# Editing a minibinder against proline–tRNA ligase

The target was proline–tRNA ligase from Methanomicrobiales, possibly a single domain of it.

Target sequence: MHGDDRGLILPPDPAPVQVVVIPITIGKRKDEVSAEAAGIERELAGAGFRVKVDSRDIRPGAKYYYWEMRGVPLRLEVGPRDIDAGQVTAVTRLGEKSQVARDALVAGVTGCLASFAATLKERAEAHVRTHIRVSRSMDEVLAAVGDGVTLVPWCGSRECADLIEEKTRAAVLGTDVRSAYLVDVSGPCVACGKQGSTALVGRSY

Starting binder: GKEEIIKAFLELLEELKKYEDYQWLREVYMRYLEDLIEDDSDEEDLEELYEDLKEDIEDVKKRVERRR

In silico complex, binder last:
């Protein structure tokens, strides 16, 4: 089990801020770094990203912790060495570092966010495989709900939800996929066999 | 001088090693220090970064104590 004491981890699509740009504005080249960060923000915003520059004059730990707690998917750091090398340093919320070429900024950031989203999905799927059961038959549902919850394919019909409850005494609790534990459990509905999508089933208490 | 401040800075970073969830903060401050050294920044800039690190370490200590 992996606890994240640094707060939320958000997938890029629902994140209110997808990218935060942190200028490293200490030393003699502060104005140059600030201007570079503003240019990065304008370019990414023009490409449709939800981006912010954090130019606050506060200590680094407070600044970085603020965005970590808010779950921002991607942090871009820019300092004098980055400018000289024609790049920015990209760090995902999961700590993956890479260098993004300044002259291919939009493509690089797009790639970083896509890779991050894929990693989040894989970690959620792995966690479910080890901690939350997946049931693809009514017998498996019955066994799983005796002491927990289970993911099932469900066609979405109230009739099938009622049948599940009748057979297992457990209810469809939701289809919200925002939980870090939820993975895609597509396939034949456990009640009727028609194409279904992921639902969570369990007893209410 | 500068060398004394850098030495004190590095010793202070060693305190962060005992906070497993905050190793990212050590990396951040190393990045800032390296940029100041490469820019040949003056003693005042180094002192300011050192004081910032002291305050951030105190914040880490408080956060760890609250998580009981």
């Amino acid at each position: 089990m992996h606890g994240d004491d640094r707060g939320l981890i958000l997938p890029p699509d629902p994140a209110p801020v997808q990218v935060v740009v942190i200028p490293i504005t200490i030393g003699k080249r502060k104005d140059e770094v600030s201007a570079e960060a503003a240019g990065i923000e304008r370019e990414l915003a023009g490409a449709g990203f939800r981006v912010k520059v954090d130019s606050r004059d506060i200590r680094p730990g407070a600044k970085y912790y603020y965005w970590e707690m808010r779950g921002v998917p991607l942090r871009l750091e820019v300092g004098p060495r980055d400018i000289d090398a024609g790049q920015v340093t990209a760090v995902t919320r999961l700590g993956e570092k890479s260098q993004v070429a300044r002259d291919a900024l939009v493509a690089g950031v797009t790639g970083c966010l896509a890779s991050f989203a894929a990693t989040l999905k894989e970690r959620a799927e792995a966690h479910v495989r080890t901690h939350i059961r997946v049931s693809r038959s009514m017998d498996e549902v019955l066994a799983a709900v005796g002491d927990g919850v289970t993911l099932v394919p469900w066609c979405g019909s109230r009739e099938c939800a009622d049948l599940i409850e009748e057979k297992t005494r457990a209810a469809v609790l939701g289809t919200d996929v925002r939980s870090a534990y939820l993975v895609d459990v597509s396939g034949p509905c456990v009640a009727c066999g028609k194409q279904g999508s992921t639902a969570l089933v369990g007893r209410s208490y | 001088g500068k060398e004394e401040i850098i030495k004190a800075f590095l010793e202070l970073l060693e305190e962060l090693k005992k906070y497993e969830d905050y190793q990212w903060l050590r990396e951040v401050y190393m990045r800032y220090l390296e940029d100041l050294i490469e820019d040949d920044s003056d003693e005042e800039d180094l002192e300011e970064l050192y004081e910032d690190l002291k305050e951030d370490i105190e914040d880490v200590k408080k956060r760890v104590e609250r998580r009981r």

All structures and binding effects described here were inferred by computation, not observed in experiments.

## Round 1: Glu34→Thr

Glu34, on the binder's second helix, formed a salt bridge with target Arg81. The predicted effect of replacing it with threonine was neutral, and the starting design remained the baseline. Thr34 lay against Arg81 without pairing charges, which suggested that this bridge was dispensable.

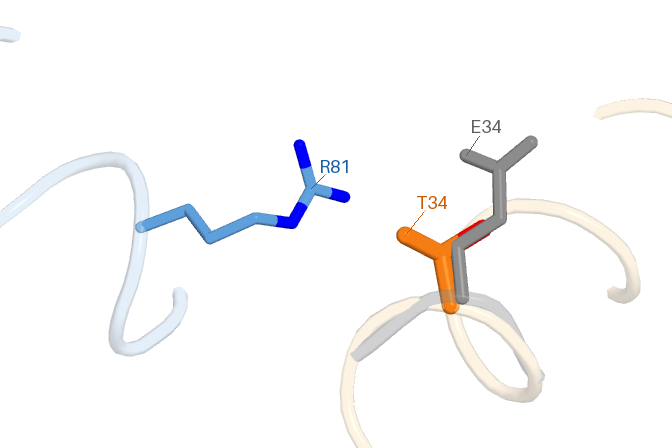
Glu34→Thr beside target Arg81, with the old side chain in gray, the new one in orange and the target in blue. Dashes in these pictures mark polar contacts in a single prediction; a bond that most other predictions lack is treated as absent in the text.

## Round 2: Asp21→Glu + Asp39→Glu

Binder Asp21 sat in a loop against the like-charged target Asp5, while Asp39, ending the second helix, touched target Lys28 and hydrogen-bonded to its backbone. Lengthening both had a neutral predicted effect, so neither edit was kept. Glu21 had no lasting target contact. Glu39 spread along target Gly27, Lys28 and Arg29 and added a hydrogen bond from its own backbone, without evident benefit.

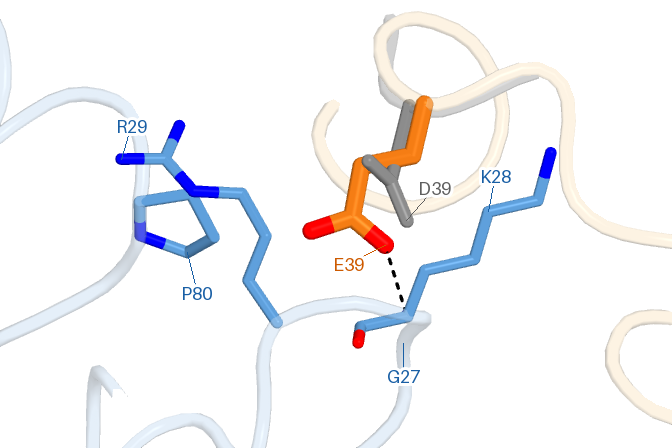
Asp39→Glu with target Gly27, Lys28, Arg29 and Pro80.

## Round 3: Asp21→Glu

Binder Asp21, next to target Asp5, was now edited alone. The predicted effect was negligible and the baseline stood. This time Glu21 stayed near Asp5, so the extra methylene probably left any repulsion unresolved.

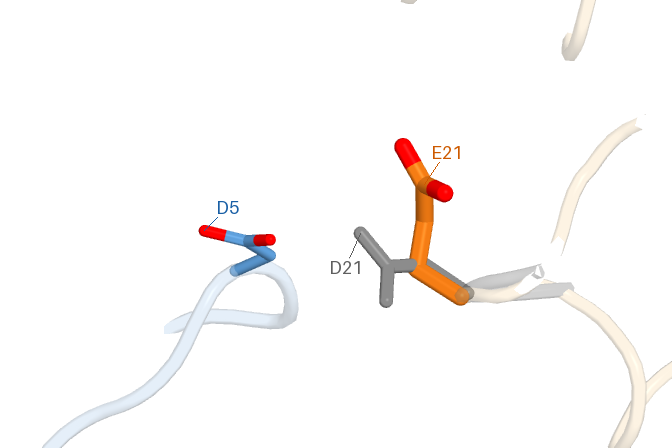
Asp21→Glu near target Asp5.

## Round 4: Glu38→Arg

Glu38, late in the binder's second helix, rested on target Arg81. Reversing its charge was predicted to have no real effect, and the edit was dropped. Arg38 gained a salt bridge to target Asp84 but put a positive charge beside Arg81, and binder Asp39 no longer lay against target Lys28. Gains and losses may have cancelled.

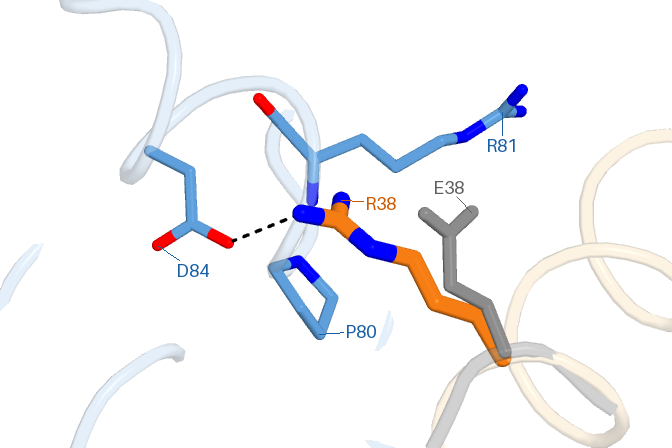
Glu38→Arg with target Pro80, Arg81 and Asp84.

## Round 5: Asp35→Val

Asp35, on the binder's second helix, was another salt-bridge partner of target Arg81. With valine here the predicted effect was positive, and this design became the baseline.

Val35 packed against target Ile26 and Pro80. A small branched hydrocarbon probably suited that nonpolar patch better than a carboxylate, which is costly to strip of water. Nearby, binder Asp39 gained a backbone hydrogen bond to target Lys28, and binder Arg31 was no longer close to the like-charged Arg81, although binder Asp52 lost contact with target Pro60.

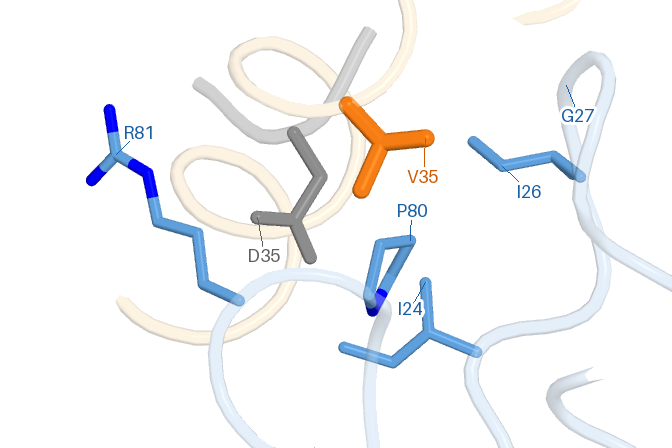
Asp35→Val among target Ile24, Ile26, Gly27, Pro80 and Arg81.

## Round 6: Glu55→Val

On the binder's third helix, Glu55 lay against target Arg59 and formed a salt bridge with it. The predicted effect of valine was neutral, leaving the baseline in place. Val55 kept the packing without the bridge, perhaps affordably because binder Asp56 and Asp59 also paired with that arginine.

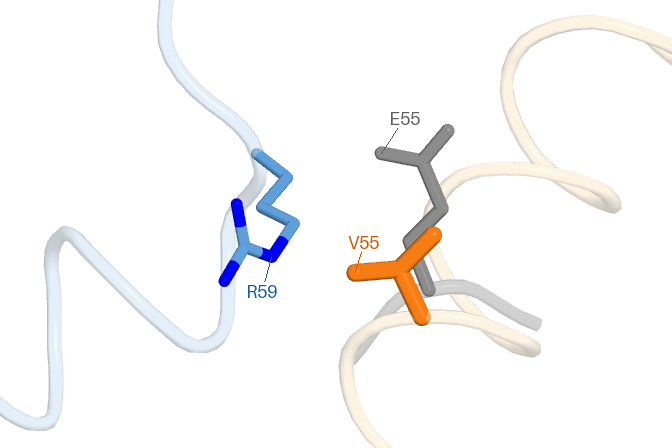
Glu55→Val beside target Arg59.

## Round 7: Glu38→Phe + Arg63→Lys

In the baseline, binder Glu38 both touched and charge-paired with target Arg81, and Arg63, on the third helix, leaned on target Tyr65. Together the edits had no appreciable predicted effect and were set aside. Phe38 and Lys63 kept the same packing partners, and binder Asp40 gained a backbone hydrogen bond to target Lys28. The lost bridge to Arg81 carried no visible cost.

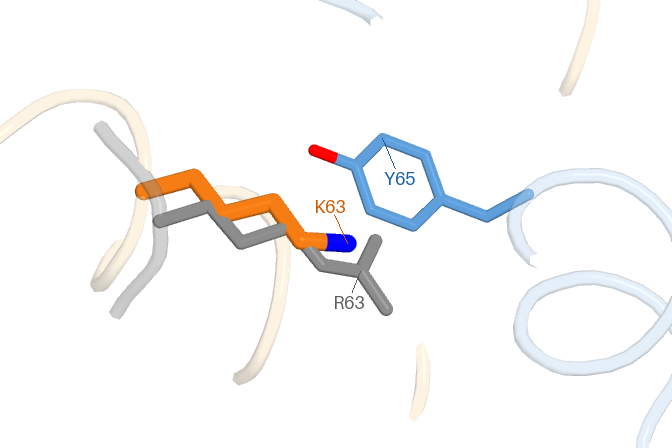
Arg63→Lys against target Tyr65.

## Round 8: Met30→Asp

Met30 belonged to the binder's second helix but had no regular contact with the target. The predicted effect was neutral, and methionine stayed. Asp30 also missed the target, which probably explained the indifference, though binder Glu34 settled against target Arg81.

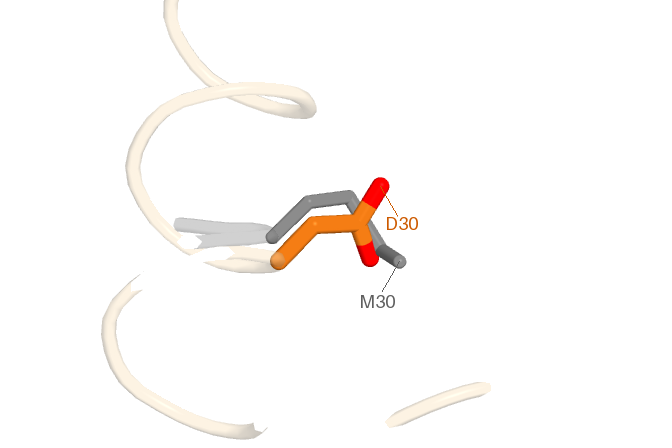
Met30→Asp, with no target residue near enough to draw.

## Round 9: Tyr32→Gln + Asp39→Trp

Binder Tyr32, midway along the second helix, covered target Ile24, Ile26 and Pro60. Binder Asp39 lay along target Gly27 and Lys28, hydrogen-bonding to the latter's backbone. The predicted effect was negative, and the pair was rejected.

Gln32 reached the same residues as the tyrosine, but with a slimmer, more polar side chain. Trp39 shifted toward target Arg29, Pro80 and Arg81 and gave up its hydrogen bonds to Lys28, although binder Asp40 gained one. Binder Val35 also lost Ile26. Poorer cover of the nonpolar patch or a looser hold on the loop could each have been responsible.

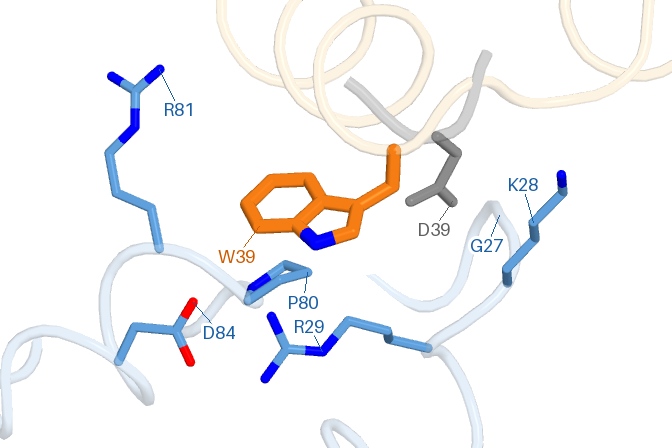
Asp39→Trp with target Gly27, Lys28, Arg29, Pro80, Arg81 and Asp84.

## Round 10: Leu36→Tyr + Asp59→Glu

Leu36, on the binder's second helix, touched target Ile26, and Asp59, on the third, paired with target Arg59. The baseline was retained after a neutral predicted effect. Tyr36 still met Ile26, suggesting room for a ring, while Glu59 traded the salt bridge for contact with target Tyr65.

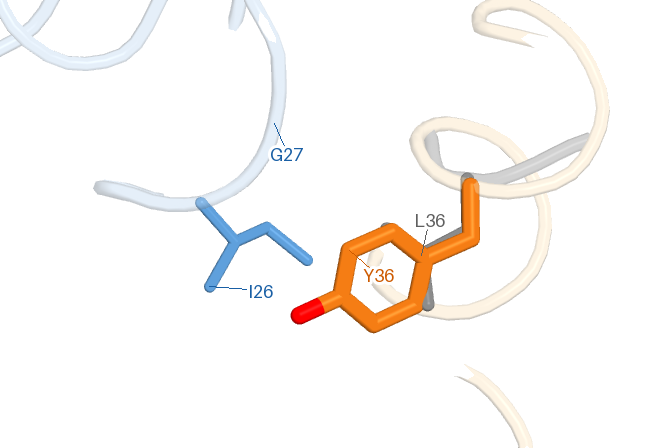
Leu36→Tyr beside target Ile26 and Gly27.

## Round 11: Tyr29→Thr + Tyr32→Ala

Both tyrosines of the binder's second helix rested on target Pro60, with Tyr32 extending over Ile24 and Ile26. Shrinking them had a negative predicted effect, and both edits were discarded.

Thr29 only grazed Pro60, and Ala32 scarcely reached the isoleucines. A new contact between binder Trp24 and target Gly61 did not compensate. Lost hydrophobic packing was the likely cause. As in round 9, Tyr32 was not changed alone, so its own share remained uncertain.

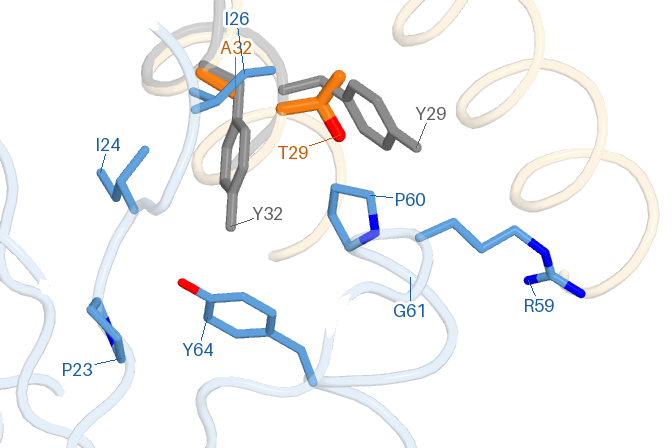
Tyr29→Thr + Tyr32→Ala, facing target residues that include Ile24, Ile26, Pro60 and Tyr64.

## Round 12: Glu38→Met + Glu55→Asp

Binder Glu38 and Glu55 made salt bridges to target Arg81 and Arg59, respectively. The predicted effect came out neutral, and the baseline did not change. Met38 had no persistent target contact, and the shorter Asp55 touched Arg59 without bridging to it. Once more, these charge pairs seemed to contribute little.

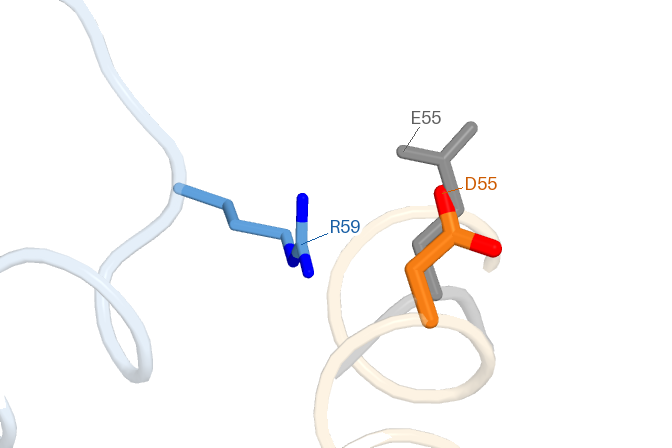
Glu55→Asp next to target Arg59.

## Round 13: Leu33→Phe

Leu33, on the binder's second helix, did not engage the target. Phenylalanine had essentially no predicted effect and was not adopted. The ring made no stable target contact either, so its bulk presumably added nothing to the interface.

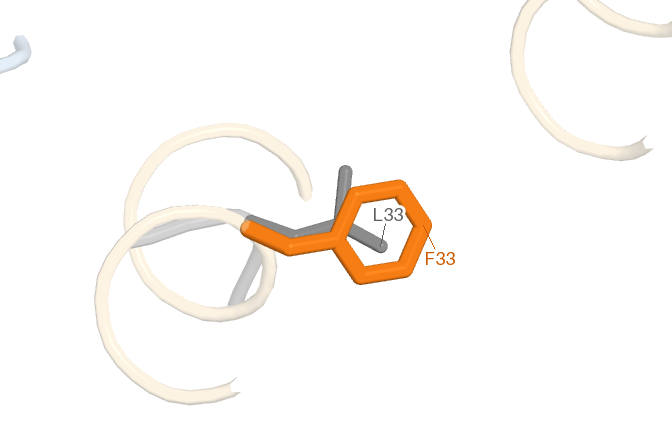
Leu33→Phe, with no target residue within drawing range.

## Round 14: Asp56→Pro

Asp56, in the binder's third helix, lay against target Arg59 and Gly61, formed a salt bridge with the arginine, and hydrogen-bonded to the backbone of Gly61 and Ala62. The predicted effect was strongly negative, and aspartate was retained.

Pro56 merely brushed target Gly61 and Tyr65, and binder Asp59 lost its bridge to Arg59 too. New contacts from binder Tyr22, Trp24 and Tyr29 to target Arg6, Glu68 and Gly61, respectively, suggested a shifted interface. Gly61 and Ala62 lie at the start of a target helix, where free backbone NH groups welcome a carboxylate. Proline could not supply that cap and may also have distorted the binder's own helix, and this edit could not separate the two explanations.

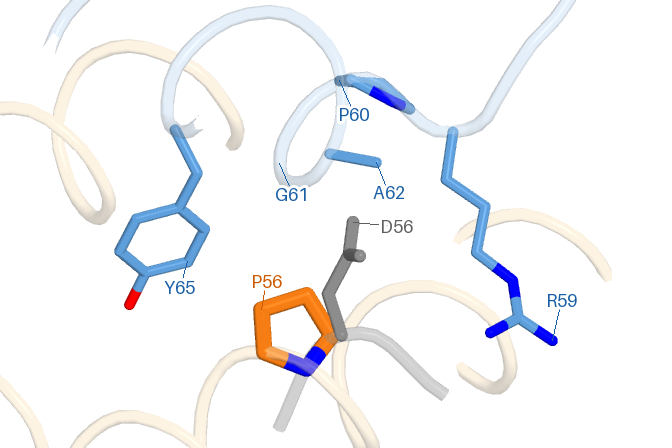
Asp56→Pro with target Arg59, Pro60, Gly61, Ala62 and Tyr65.

## Round 15: Ile5→Val + Glu55→Val

Ile5, in the binder's first helix, lay away from the target, whereas binder Glu55 paired with target Arg59. Their combined predicted effect was neutral, and neither was carried forward. Val5 stayed out of the interface and Val55 rested on Arg59, consistent with round 6.

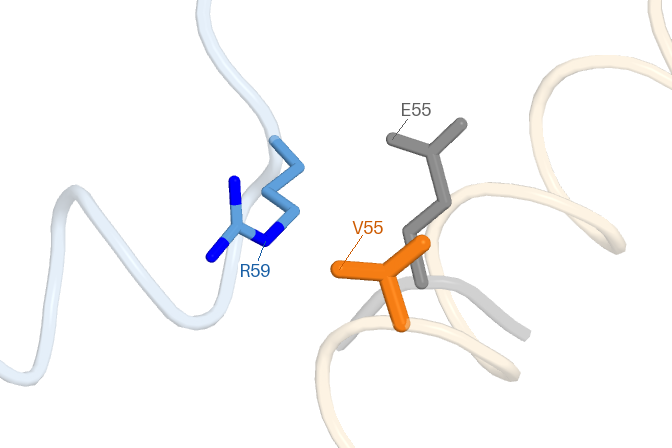
Glu55→Val against target Arg59.

## Round 16: Glu34→Asn + Glu48→Lys

Binder Glu34 now only skimmed target Arg81, and Glu48, on the third helix, had no regular target partner. The predicted effect was positive, making this the new baseline.

Asn34 had no lasting contact, and Lys48 only just reached target Asp57. Elsewhere, binder Asp40 gained a backbone hydrogen bond to target Lys28, and binder Asp52 regained Pro60. These contacts did not clearly explain the gain. A positive charge near Asp57, or less negative charge on an acidic binder, may have helped, but neither edit was tested alone.

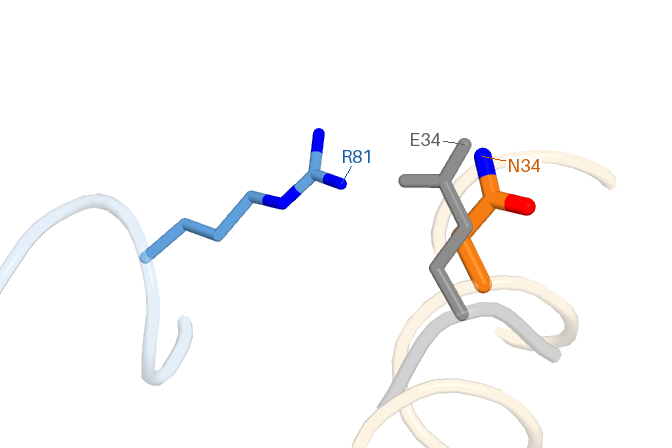
Glu34→Asn near target Arg81.

## Round 17: Arg31→Leu

Arg31, on the binder's second helix, packed against target Ile24 and formed salt bridges with target Glu77 and Asp82. The predicted effect of leucine was neutral, so the baseline held. Leu31 kept only the Ile24 contact. Its hydrophobic packing and lower cost of burial may have offset the lost bridges.

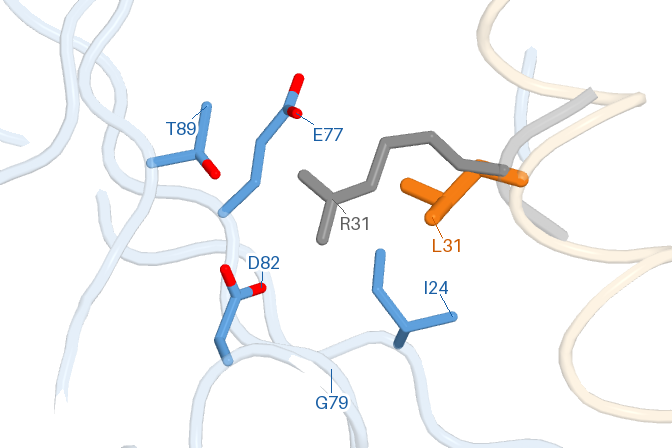
Arg31→Leu among target Ile24, Glu77, Gly79, Asp82 and Thr89.

## Round 18: Arg31→Leu + Glu38→Asp

Binder Arg31, which touched target Ile24, Glu77 and Asp82, was edited along with binder Glu38, a partner of target Arg81. No meaningful effect was predicted, and the pair was not kept. Leu31 again lay on Ile24, while Asp38 preserved the bridge to Arg81 with less packing, suggesting that either acid could reach it.

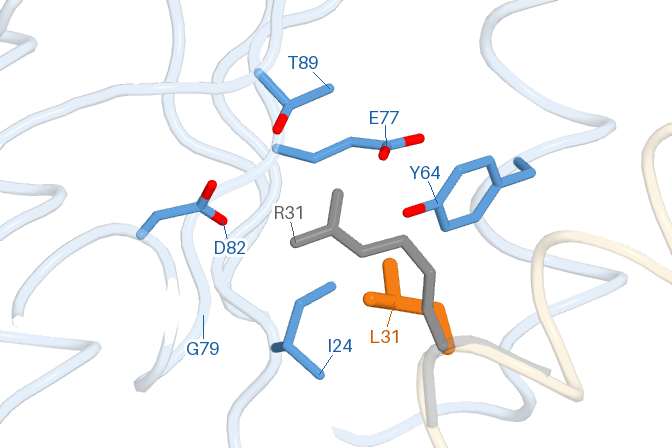
Arg31→Leu with target Ile24, Tyr64, Glu77, Gly79, Asp82 and Thr89.

## What this target wants from a binder

The best design was the round 16 baseline, carrying Glu34→Asn + Asp35→Val + Glu48→Lys. It was predicted to improve on the start, and its interface was modelled with confidence.

Final binder: GKEEIIKAFLELLEELKKYEDYQWLREVYMRYLNVLIEDDSDEEDLEKLYEDLKEDIEDVKKRVERRR

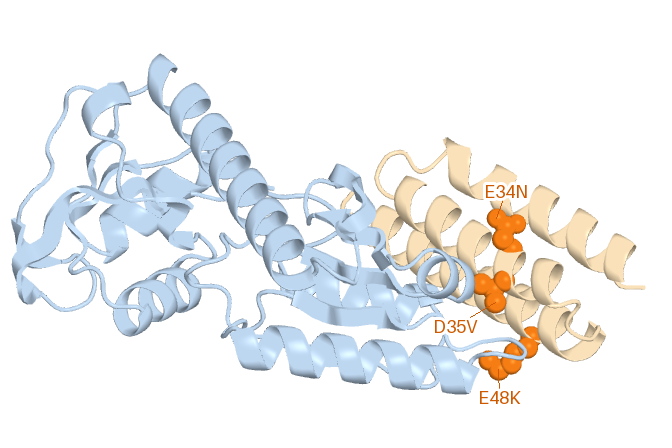
The final complex, with the target in pale blue, the binder in pale orange and the side chains that differ from the start as orange spheres.

The predictions favored nonpolar cover for target Ile24, Ile26, Pro60 and Pro80. That meant valine over aspartate at binder position 35, a leucine or tyrosine at 36, and keeping the rings of Tyr29 and Tyr32, although the evidence for 29, 32 and 36 came from paired edits. Binder Trp24 and Val28 extended the packing to target Tyr64, and Trp24 to Tyr65, but neither was varied.

Among polar contacts, the predictions favored keeping binder Asp56 against the backbone of target Gly61 and Ala62 and, more tentatively, an acid at binder position 39 beside target Lys28. Asn34 with Lys48 was favored as a pair. Side-chain salt bridges from binder positions 31, 34, 38, 55 and 59 appeared replaceable, and edits away from the interface at 5, 30 and 33 brought no predicted gain. The changes to avoid were proline at 56, shrinking both tyrosines, and combining glutamine at 32 with tryptophan at 39.